Interviewer: The target is the sugar phosphate isomerase YwlF: MKIAIAADHAGLPLKAEVAKVLTNLGHEVLDLGAHEYDAQDDYPDFARYVGNTIQHQQAERGVIVCGSGVGASVAANKMKGVRAAVCHDVYSAHQGVEHDDMNVLCLGARILGVEPAREVVAAFAGASFTGEERHRRRLEKVLAIEAAN

The starting minibinder is: QRYARFRNMNDEELERQIEIESKKSPKFRRHAERLREQGLIPRLVLEIALGKAYPGAAPYVAAAL

A model of the two together, with the target as the first chain:
């Protein structure tokens, strides 16, 4: 699938590893930057870029890498059609997709080593929304909250 | 607002704006070329490359969409 990736300066080295994992799994990677280190860049810009690619159907999912991933997930979730979460364990990474139709994974480069990050990214990219009635019903309530605000 | 006119442009008009900005700023051109090579639509190319070339403009560019 097409997967957009982005990182601020804190996530830049780990983003390169994310790109490799996704490419090795056969995904098409859209790298939205950063491409060079810039201590003055701001994570909300990268969250917006990833969210825009999802909103325009240029990518199906996104991965954002920052210092902790927390702020990026907050910013990304302000965008309609984006369902972002910080996942630093394999279970939340695939279950969030399977049950909640999570489409943006946020990672903290200060939290996750390269090997766990590879496993988390693989779990996220390899999972599919199961489409069971209870999960669709709950997703519809999430979307209703988004639509009302 | 400087960027508000982009909201109503079609892809052809947006491509023309990308060409104009590319002549004004080597930084814009470098980012725009990288994004276009990845197959992003003109609207996203323009928005992202403007935000990278002119960081202070990013909120205003976002608002124009």
């Amino acid at each position: 699938m097409k997967i957009a990736i982005a990182a601020d300066h804190a996530g830049l080295p780990l983003k390169a590893e994310v790109a490799k994992v996704l490419t090795n799994l056969g995904h098409e990677v859209l790298d939205l930057g950063a491409h060079e280190y810039d201590a003055q860049d701001d994570y909300p810009d990268f969250a917006r870029y990833v969210g825009n690619t999802i909103q325009h159907q240029q990518a199906e999912r996104g991965v954002i890498v920052c210092g902790s991933g927390v702020g990026a997930s907050v910013a990304a979730n302000k965008m309609k059609g984006v369902r972002a979460a910080v996942c630093h364990d394999v279970y939340s990474a695939h279950q969030g997709v399977e049950h909640d139709d999570m489409n943006v994974l946020c990672l903290g480069a200060r939290i996750l080593g390269v090997e766990p990050a590879r496993e988390v990214v693989a779990a996220f990219a390899g999972a599919s929304f199961t489409g069971e009635e209870r999960h669709r019903r709950r997703l519809e309530k999430v979307l209703a909250i988004e639509a009302a605000n | 607002q400087r960027y508000a006119r982009f909201r109503n442009m079609n892809d052809e008009e947006l491509e023309r704006q990308i060409e104009i900005e590319s002549k004004k700023s080597p930084k814009f051109r470098r980012h725009a070329e990288r994004l276009r090579e990845q197959g992003l639509i003109p609207r996203l190319v323009l928005e992202i490359a403007l935000g990278k070339a002119y960081p202070g403009a990013a909120p205003y560019v976002a608002a124009a969409l």

Designer: All structures and binding outcomes here are computed by a model, not measured.

Interviewer: What comes of glycine 39 to tyrosine, isoleucine 41 to threonine and glutamate 47 to tryptophan?

Designer: This mutant is predicted to be severely damaging, and has no reliable placement on the target. Originally, Gly39 grazes target Gln58, Ile41 in the same loop rests against target His56 and Gln58, and Glu47 forms a salt bridge with target Arg48 and a hydrogen bond with Asn52. Any of the swaps could be responsible.

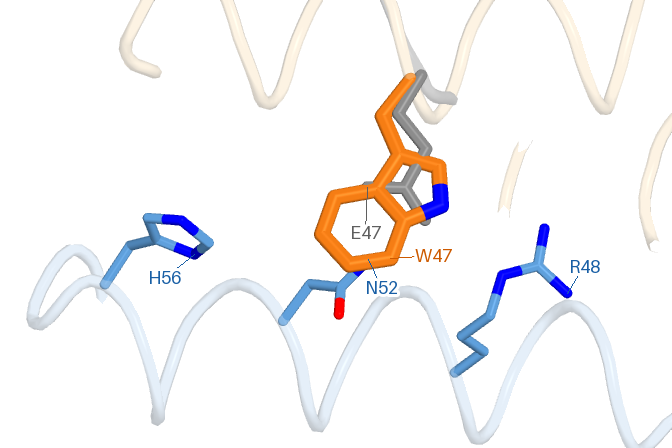
Glutamate 47 to tryptophan, overlaid on the earlier pose near target Arg48, Asn52 and His56, with the old side chain gray, the new one orange and target residues blue. In every panel, a dashed line is a polar contact in that particular model; the text counts only contacts that most of the models share.

Interviewer: And isoleucine 41 to arginine, leucine 44 to glutamine and alanine 62 to proline?

Designer: They are predicted to weaken binding greatly, leaving the pose uncertain. Leu44, in the binder's third helix, normally nestles among target Asn52, Thr53, His56 and Gln58, while Ala62 touches target Arg48. Polar replacements at 41 and 44 may sacrifice nonpolar packing, and proline could distort the fourth helix.

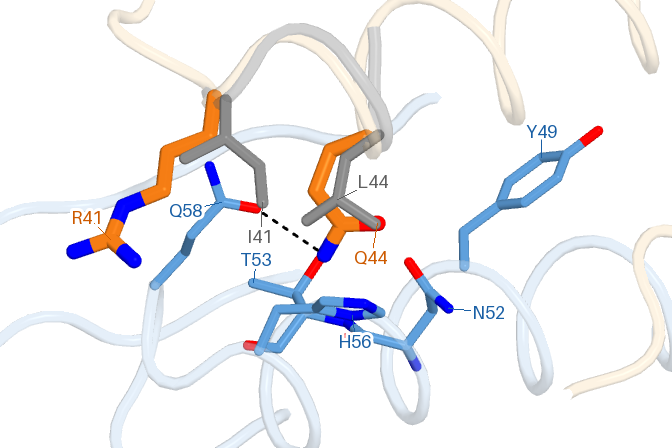
Leucine 44 to glutamine and isoleucine 41 to arginine, with target Asn52, Thr53, His56 and Gln58.

Interviewer: What about proline 59 to aspartate?

Designer: It outperforms the start in silico and becomes the running best. Neither residue at this fourth-helix position holds a steady target contact. Elsewhere, binder Arg43 meets target His56, while Glu47 loses its salt bridge and hydrogen bond and Ala62 leaves target Arg48. The contacts don't explain the gain.

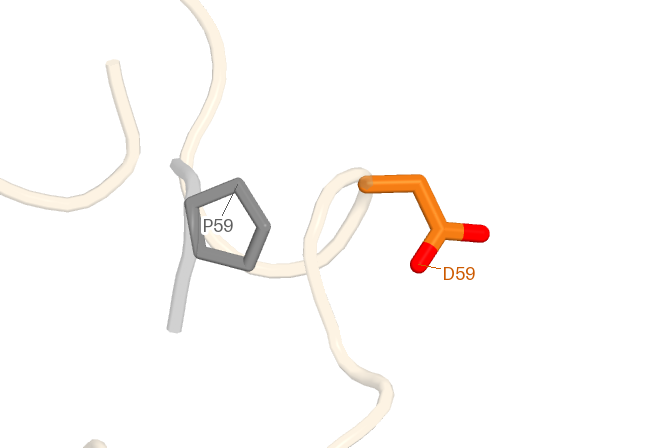
Proline 59 to aspartate, with the old binder overlaid on the new pose and no target residue near enough to draw.

Interviewer: With Asp59 in place, how does glutamate 47 to aspartate fare?

Designer: The swap is predicted to be harmless but no improvement, so Glu47 stays. Glutamate now only brushes target Asn52, whereas the shorter aspartate forms a salt bridge with target Arg48. Other contacts come and go, and the charge pair brings no net benefit.

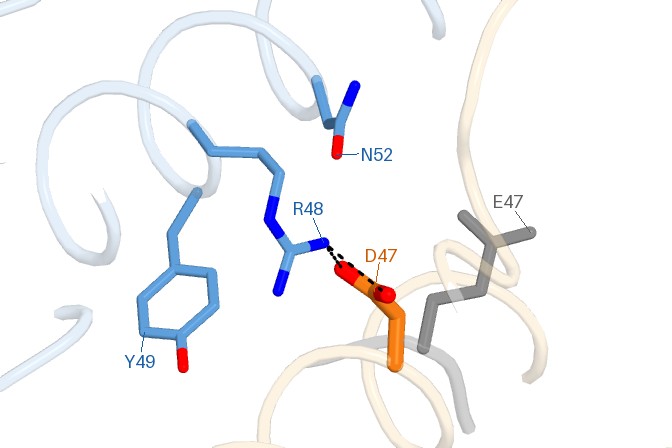
Glutamate 47 to aspartate, beside target Arg48, Tyr49 and Asn52.

Interviewer: Take arginine 2 to isoleucine with leucine 40 to phenylalanine.

Designer: The pair underperforms the running best in silico. Ile2 reaches target Arg48, where arginine had no stable contact. In the loop, Phe40 extends leucine's contact with target Leu30 to Leu32, Thr53 and Gln58, but binder Leu44 loses target Thr53. The ring may crowd its neighbor.

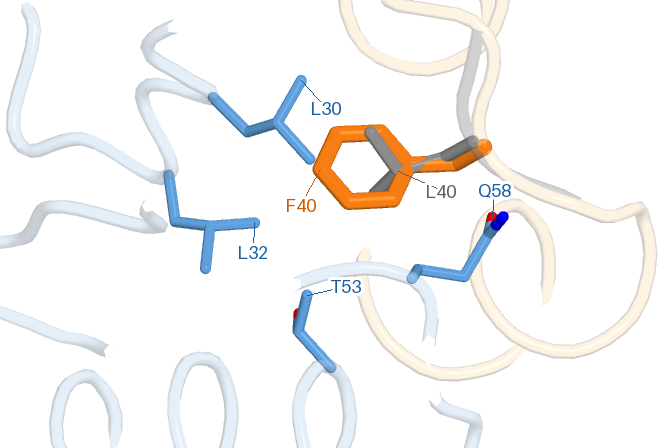
Leucine 40 to phenylalanine, among target Leu30, Leu32, Thr53 and Gln58.

Interviewer: What of glutamate 47 to phenylalanine, isoleucine 48 to methionine and lysine 52 to glutamine, all in the third helix?

Designer: They are predicted to be tolerated, without gain, and aren't kept. Phe47 finds no steady partner. Met48 retains isoleucine's contact with target Tyr49 and adds Leu32. Gln52, like lysine, lies against target Tyr49 and hydrogen-bonds to the Leu32 backbone, suggesting that this bond needs no positive charge.

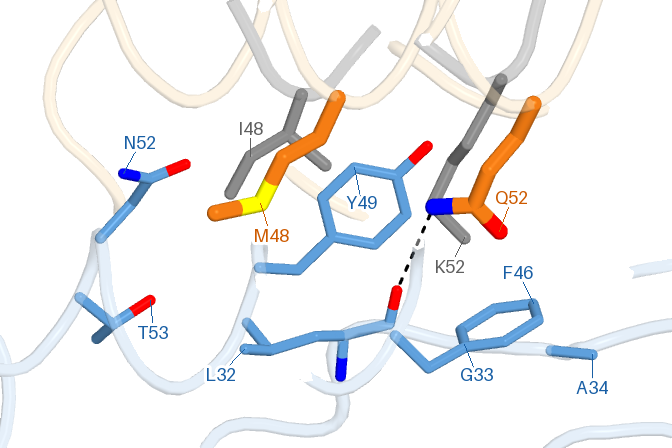
Lysine 52 to glutamine and isoleucine 48 to methionine, near target Leu32 and Tyr49.

Interviewer: How about arginine 30 to histidine, arginine 34 to serine and leucine 44 to threonine?

Designer: Binding is predicted to weaken sharply, with no trustworthy pose. In the binder's second helix, Arg30 had paired with target Glu36 and Arg34 had leaned on target His35. The shorter replacements may reach neither, and threonine probably fills less of Leu44's niche.

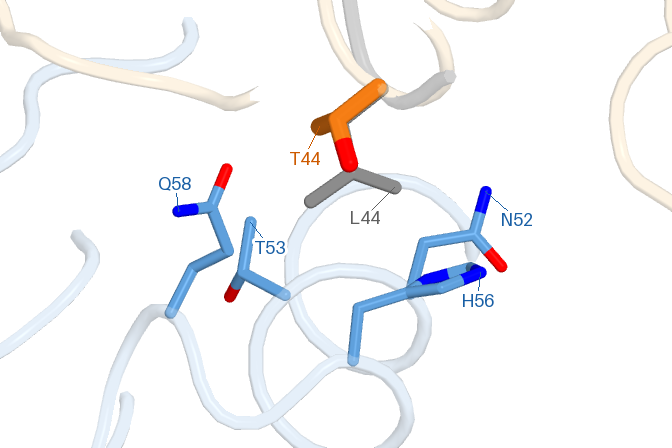
Leucine 44 to threonine, with target Asn52, Thr53, His56 and Gln58.

Interviewer: And isoleucine 41 to threonine, leucine 44 to threonine and isoleucine 48 to methionine?

Designer: This mutant is predicted to be very harmful, and its position on the target is unresolved. Met48 appeared in a tolerated combination, so suspicion falls on the threonines, which shrink the nonpolar surface facing target His56 and Gln58.

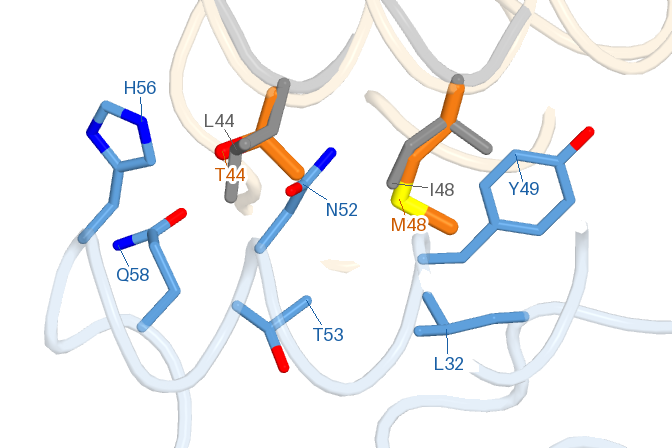
Leucine 44 to threonine and isoleucine 48 to methionine, overlaid on the earlier pose near target Tyr49, Thr53 and His56.

Interviewer: What happens with leucine 40 to isoleucine and arginine 43 to glutamine?

Designer: They underperform badly in silico. Ile40 gives up leucine's contact with target Leu30 and only skims Leu32 and Gln58. Gln43, in the third helix, hardly reaches target His56, which arginine lay against. Isoleucine branches closer to the backbone, which may suit this loop poorly.

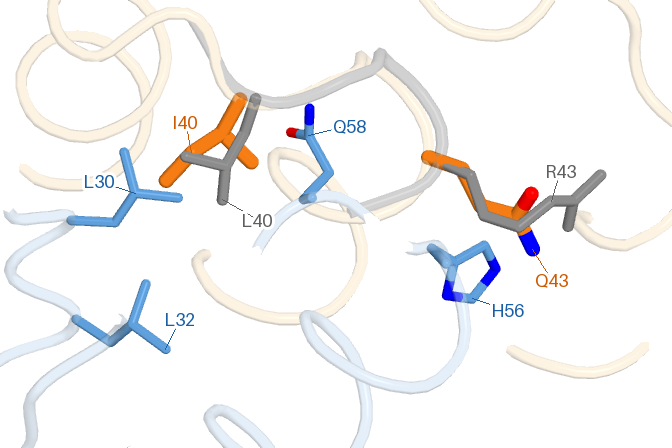
Leucine 40 to isoleucine and arginine 43 to glutamine, near target Leu30, Leu32, His56 and Gln58.

Interviewer: Consider tyrosine 3 to phenylalanine, arginine 30 to lysine and arginine 34 to tyrosine.

Designer: Together they are predicted to weaken binding. Phe3 sits more firmly against target Arg48, but Lys30 loses the salt bridge to target Glu36. Tyr34 keeps contact with target His35 and hydrogen-bonds to the Asp31 backbone, while binder Gln38 loses its own bond there. Tyrosine may be displacing a useful partner.

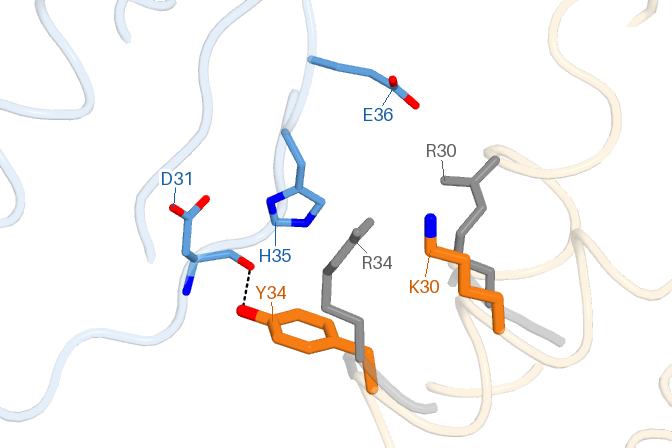
Arginine 34 to tyrosine and arginine 30 to lysine, with target Asp31, His35 and Glu36.

Interviewer: What if arginine 34 to tyrosine comes with leucine 40 to isoleucine?

Designer: That is predicted to be highly damaging, and no dependable pose emerges. The original residues touched target His35 and Leu30, respectively. Both mutants carrying Ile40 fare very poorly, which casts doubt on it without isolating it.

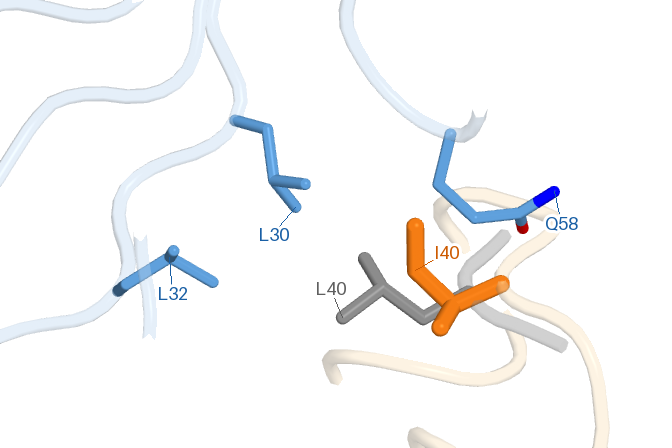
Leucine 40 to isoleucine, beside target Leu30, Leu32 and Gln58.

Interviewer: And glutamine 38 to threonine alone?

Designer: It is predicted to weaken binding greatly. From the second helix, Gln38 lies across target Leu30 and Asp31 and hydrogen-bonds to the Asp31 backbone. Of these, threonine keeps only Leu30. It seems too short to reach the backbone of that strand, and new contacts elsewhere don't compensate.

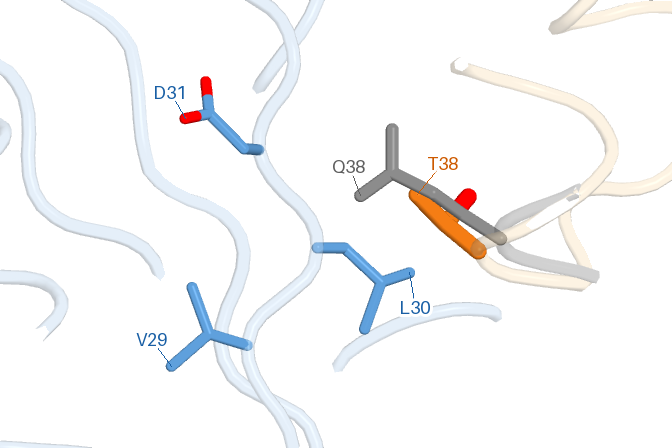
Glutamine 38 to threonine, beside target Val29, Leu30 and Asp31.

Interviewer: What does arginine 2 to lysine do?

Designer: It underperforms in silico. Neither side chain steadily touches the target. Binder Arg43 loses target His56, and binder Asp59 comes near the similarly charged target Asp45, but the link to this conservative swap is unclear.

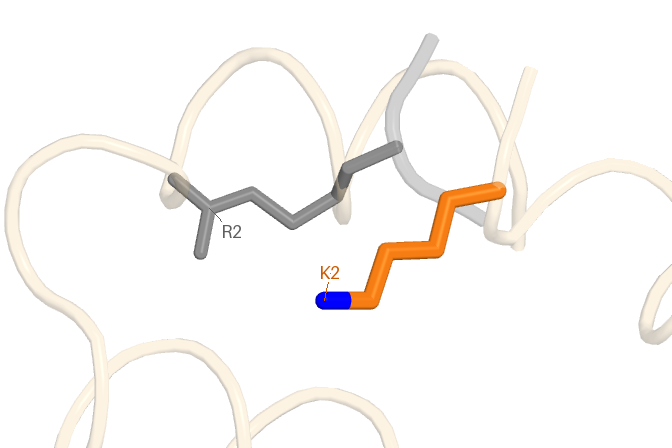
Arginine 2 to lysine, with the old binder overlaid on the new pose and no target residue within drawing range.

Interviewer: How do leucine 35 to tyrosine and glutamate 47 to phenylalanine fare?

Designer: They are predicted to strengthen binding, and both enter the running best. Leu35, in the second helix, scarcely touched target Leu32. Tyrosine settles against it and hydrogen-bonds to target His35, while Phe47 has no steady contact. Binder Asp59 gains a salt bridge to target Arg48, Arg30 loses its bridge to target Glu36, and Leu40 shifts from target Leu30 to Gln58. Tyrosine's ring and hydroxyl offer a plausible explanation, though neither swap is tested alone.

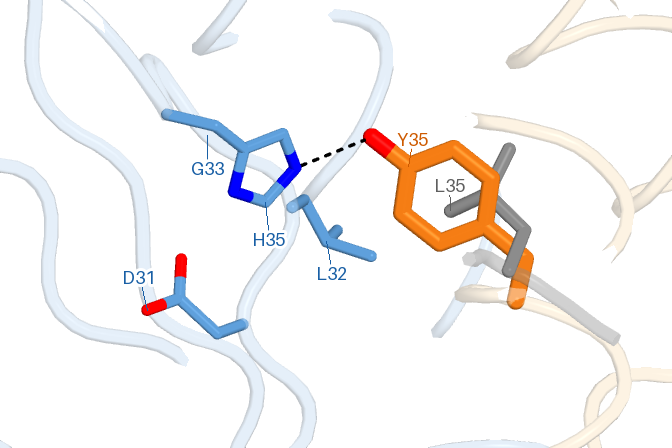
Leucine 35 to tyrosine, near target Leu32 and His35.

Interviewer: From there, what about tyrosine 35 to asparagine, glycine 39 to glutamate and leucine 65 to methionine?

Designer: The mutant is predicted to be harmful. Asn35 loses both target Leu32 and His35. Glu39, like glycine, only grazes target Gln58, and Met65 preserves leucine's contact with target Asn52. Losing the ring is the likeliest cause, and binder Arg30 regaining target Glu36 doesn't make up the difference.

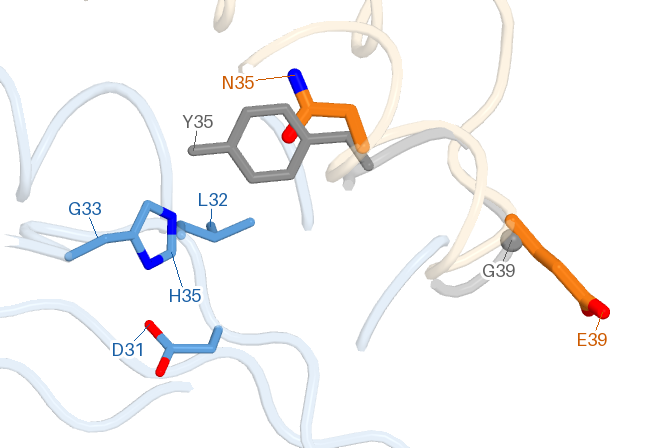
Tyrosine 35 to asparagine and glycine 39 to glutamate, with target Asp31, Leu32 and His35.

Interviewer: And arginine 43 to glycine with leucine 44 to isoleucine?

Designer: These fall far behind the running best in silico. Ile44 retains target Asn52 and His56 but loses Thr53 and Gln58. Gly43 gives up a faint contact with target His56 and may loosen the helix. Binder Phe47 now meets target Arg48, Tyr49 and Asn52, without rescuing the mutant.

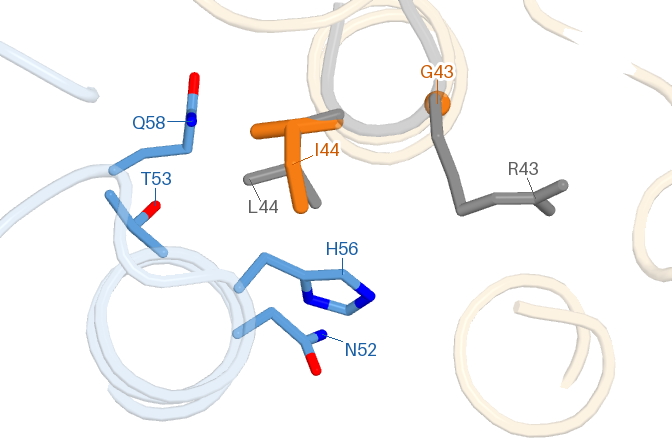
Leucine 44 to isoleucine and arginine 43 to glycine, near target Asn52, Thr53, His56 and Gln58.

Interviewer: What about arginine 34 to glutamine, leucine 44 to glutamate and lysine 52 to serine?

Designer: Predicted binding weakens severely. Gln34 loses target His35, and Ser52 keeps the bond to the target Leu32 backbone but leaves His35 and Tyr49. Glu44 hydrogen-bonds to target Asn52, His56 and Gln58, yet retains leucine's packing only with Asn52. Those bonds may not repay the cost of pulling a charge out of water.

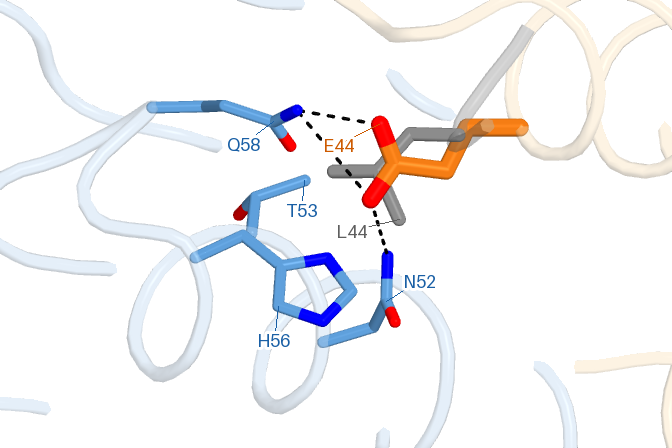
Leucine 44 to glutamate, among target Asn52, Thr53, His56 and Gln58.

Interviewer: And leucine 44 to phenylalanine by itself?

Designer: It is predicted to be very damaging. The ring touches the same target residues as leucine, but binder Leu40 loses target Gln58, Ile41 loses target His56, and Lys52 loses target Tyr49. Its bulk may wedge the surfaces apart. With the other swaps here, this suggests that shape matters as well as nonpolar character.

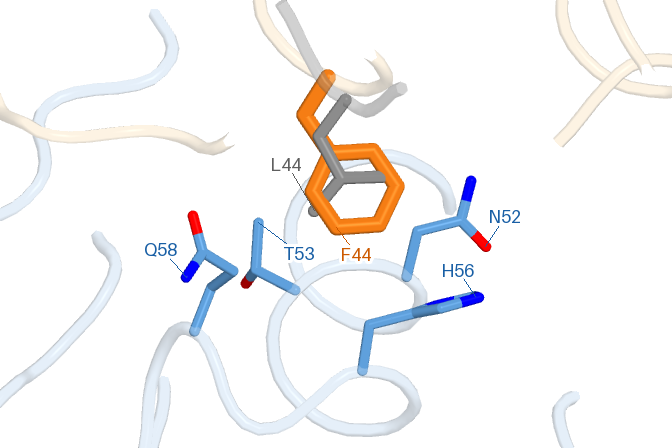
Leucine 44 to phenylalanine, against target Asn52, Thr53, His56 and Gln58.

Interviewer: What comes of glutamine 1 to asparagine, lysine 52 to glutamine and alanine 57 to histidine?

Designer: They are predicted to be advantageous, and all are kept. Positions 1 and 57 have no steady target contact before or after. Gln52 maintains the target Leu32 backbone bond and the Tyr49 contact but leaves His35, and binder Leu65 gains target His56. Gln52 also appeared in a neutral mutant, so the source of the gain is uncertain.

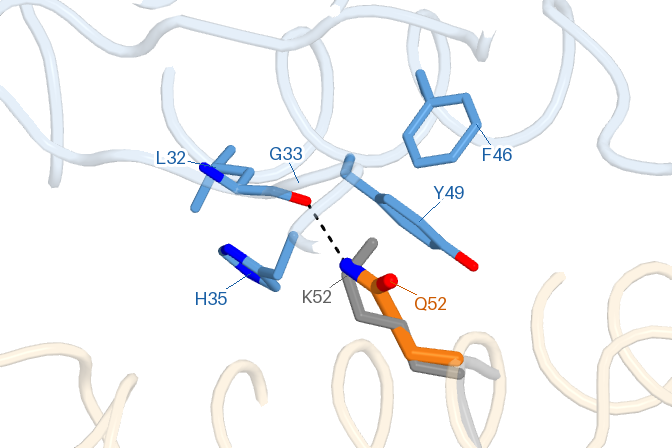
Lysine 52 to glutamine, near target Leu32, His35 and Tyr49.

Interviewer: Which design is best overall?

Designer: That mutant, which far outperforms the start in silico and has a confidently modelled interface. It carries Asn1, Tyr35, Phe47, Gln52, His57 and Asp59: NRYARFRNMNDEELERQIEIESKKSPKFRRHAERYREQGLIPRLVLFIALGQAYPGHADYVAAAL

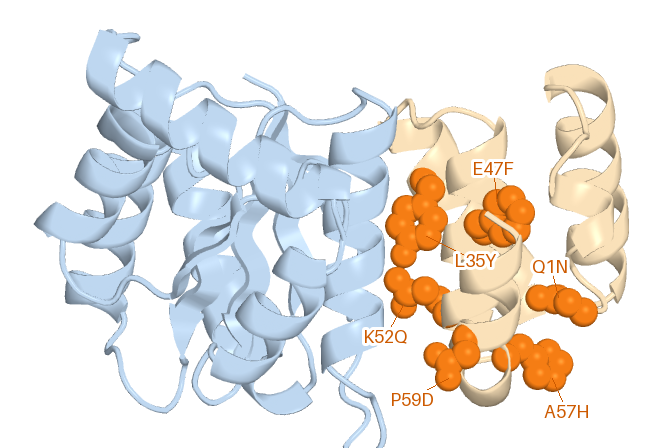
The final complex, with the target pale blue, the binder pale orange and side chains that differ from the start as orange spheres.

Interviewer: What does this target want from a binder?

Designer: The predictions favor leucine at binder position 44, fitted among target Asn52, Thr53, His56 and Gln58, with Leu40 and Ile41 alongside. They favor glutamine's reach at 38, for the target Asp31 backbone, and tyrosine at 35, against target Leu32 and His35, with Arg34 also touching His35. A nonpolar residue at 48 covers target Tyr49, and a long hydrogen-bond donor at 52 reaches the target Leu32 backbone. Aspartate is favored at 59, though its benefit appears before its salt bridge to target Arg48 does.

They disfavor shortening Gln38 or enlarging Leu44. Less certainly, since the swaps come in groups, they disfavor polar residues at 41 and 44, isoleucine at 40 or 44, and replacing Arg34. Extra contacts and salt bridges offer no dependable predicted gain, especially when the packing around Leu44 suffers.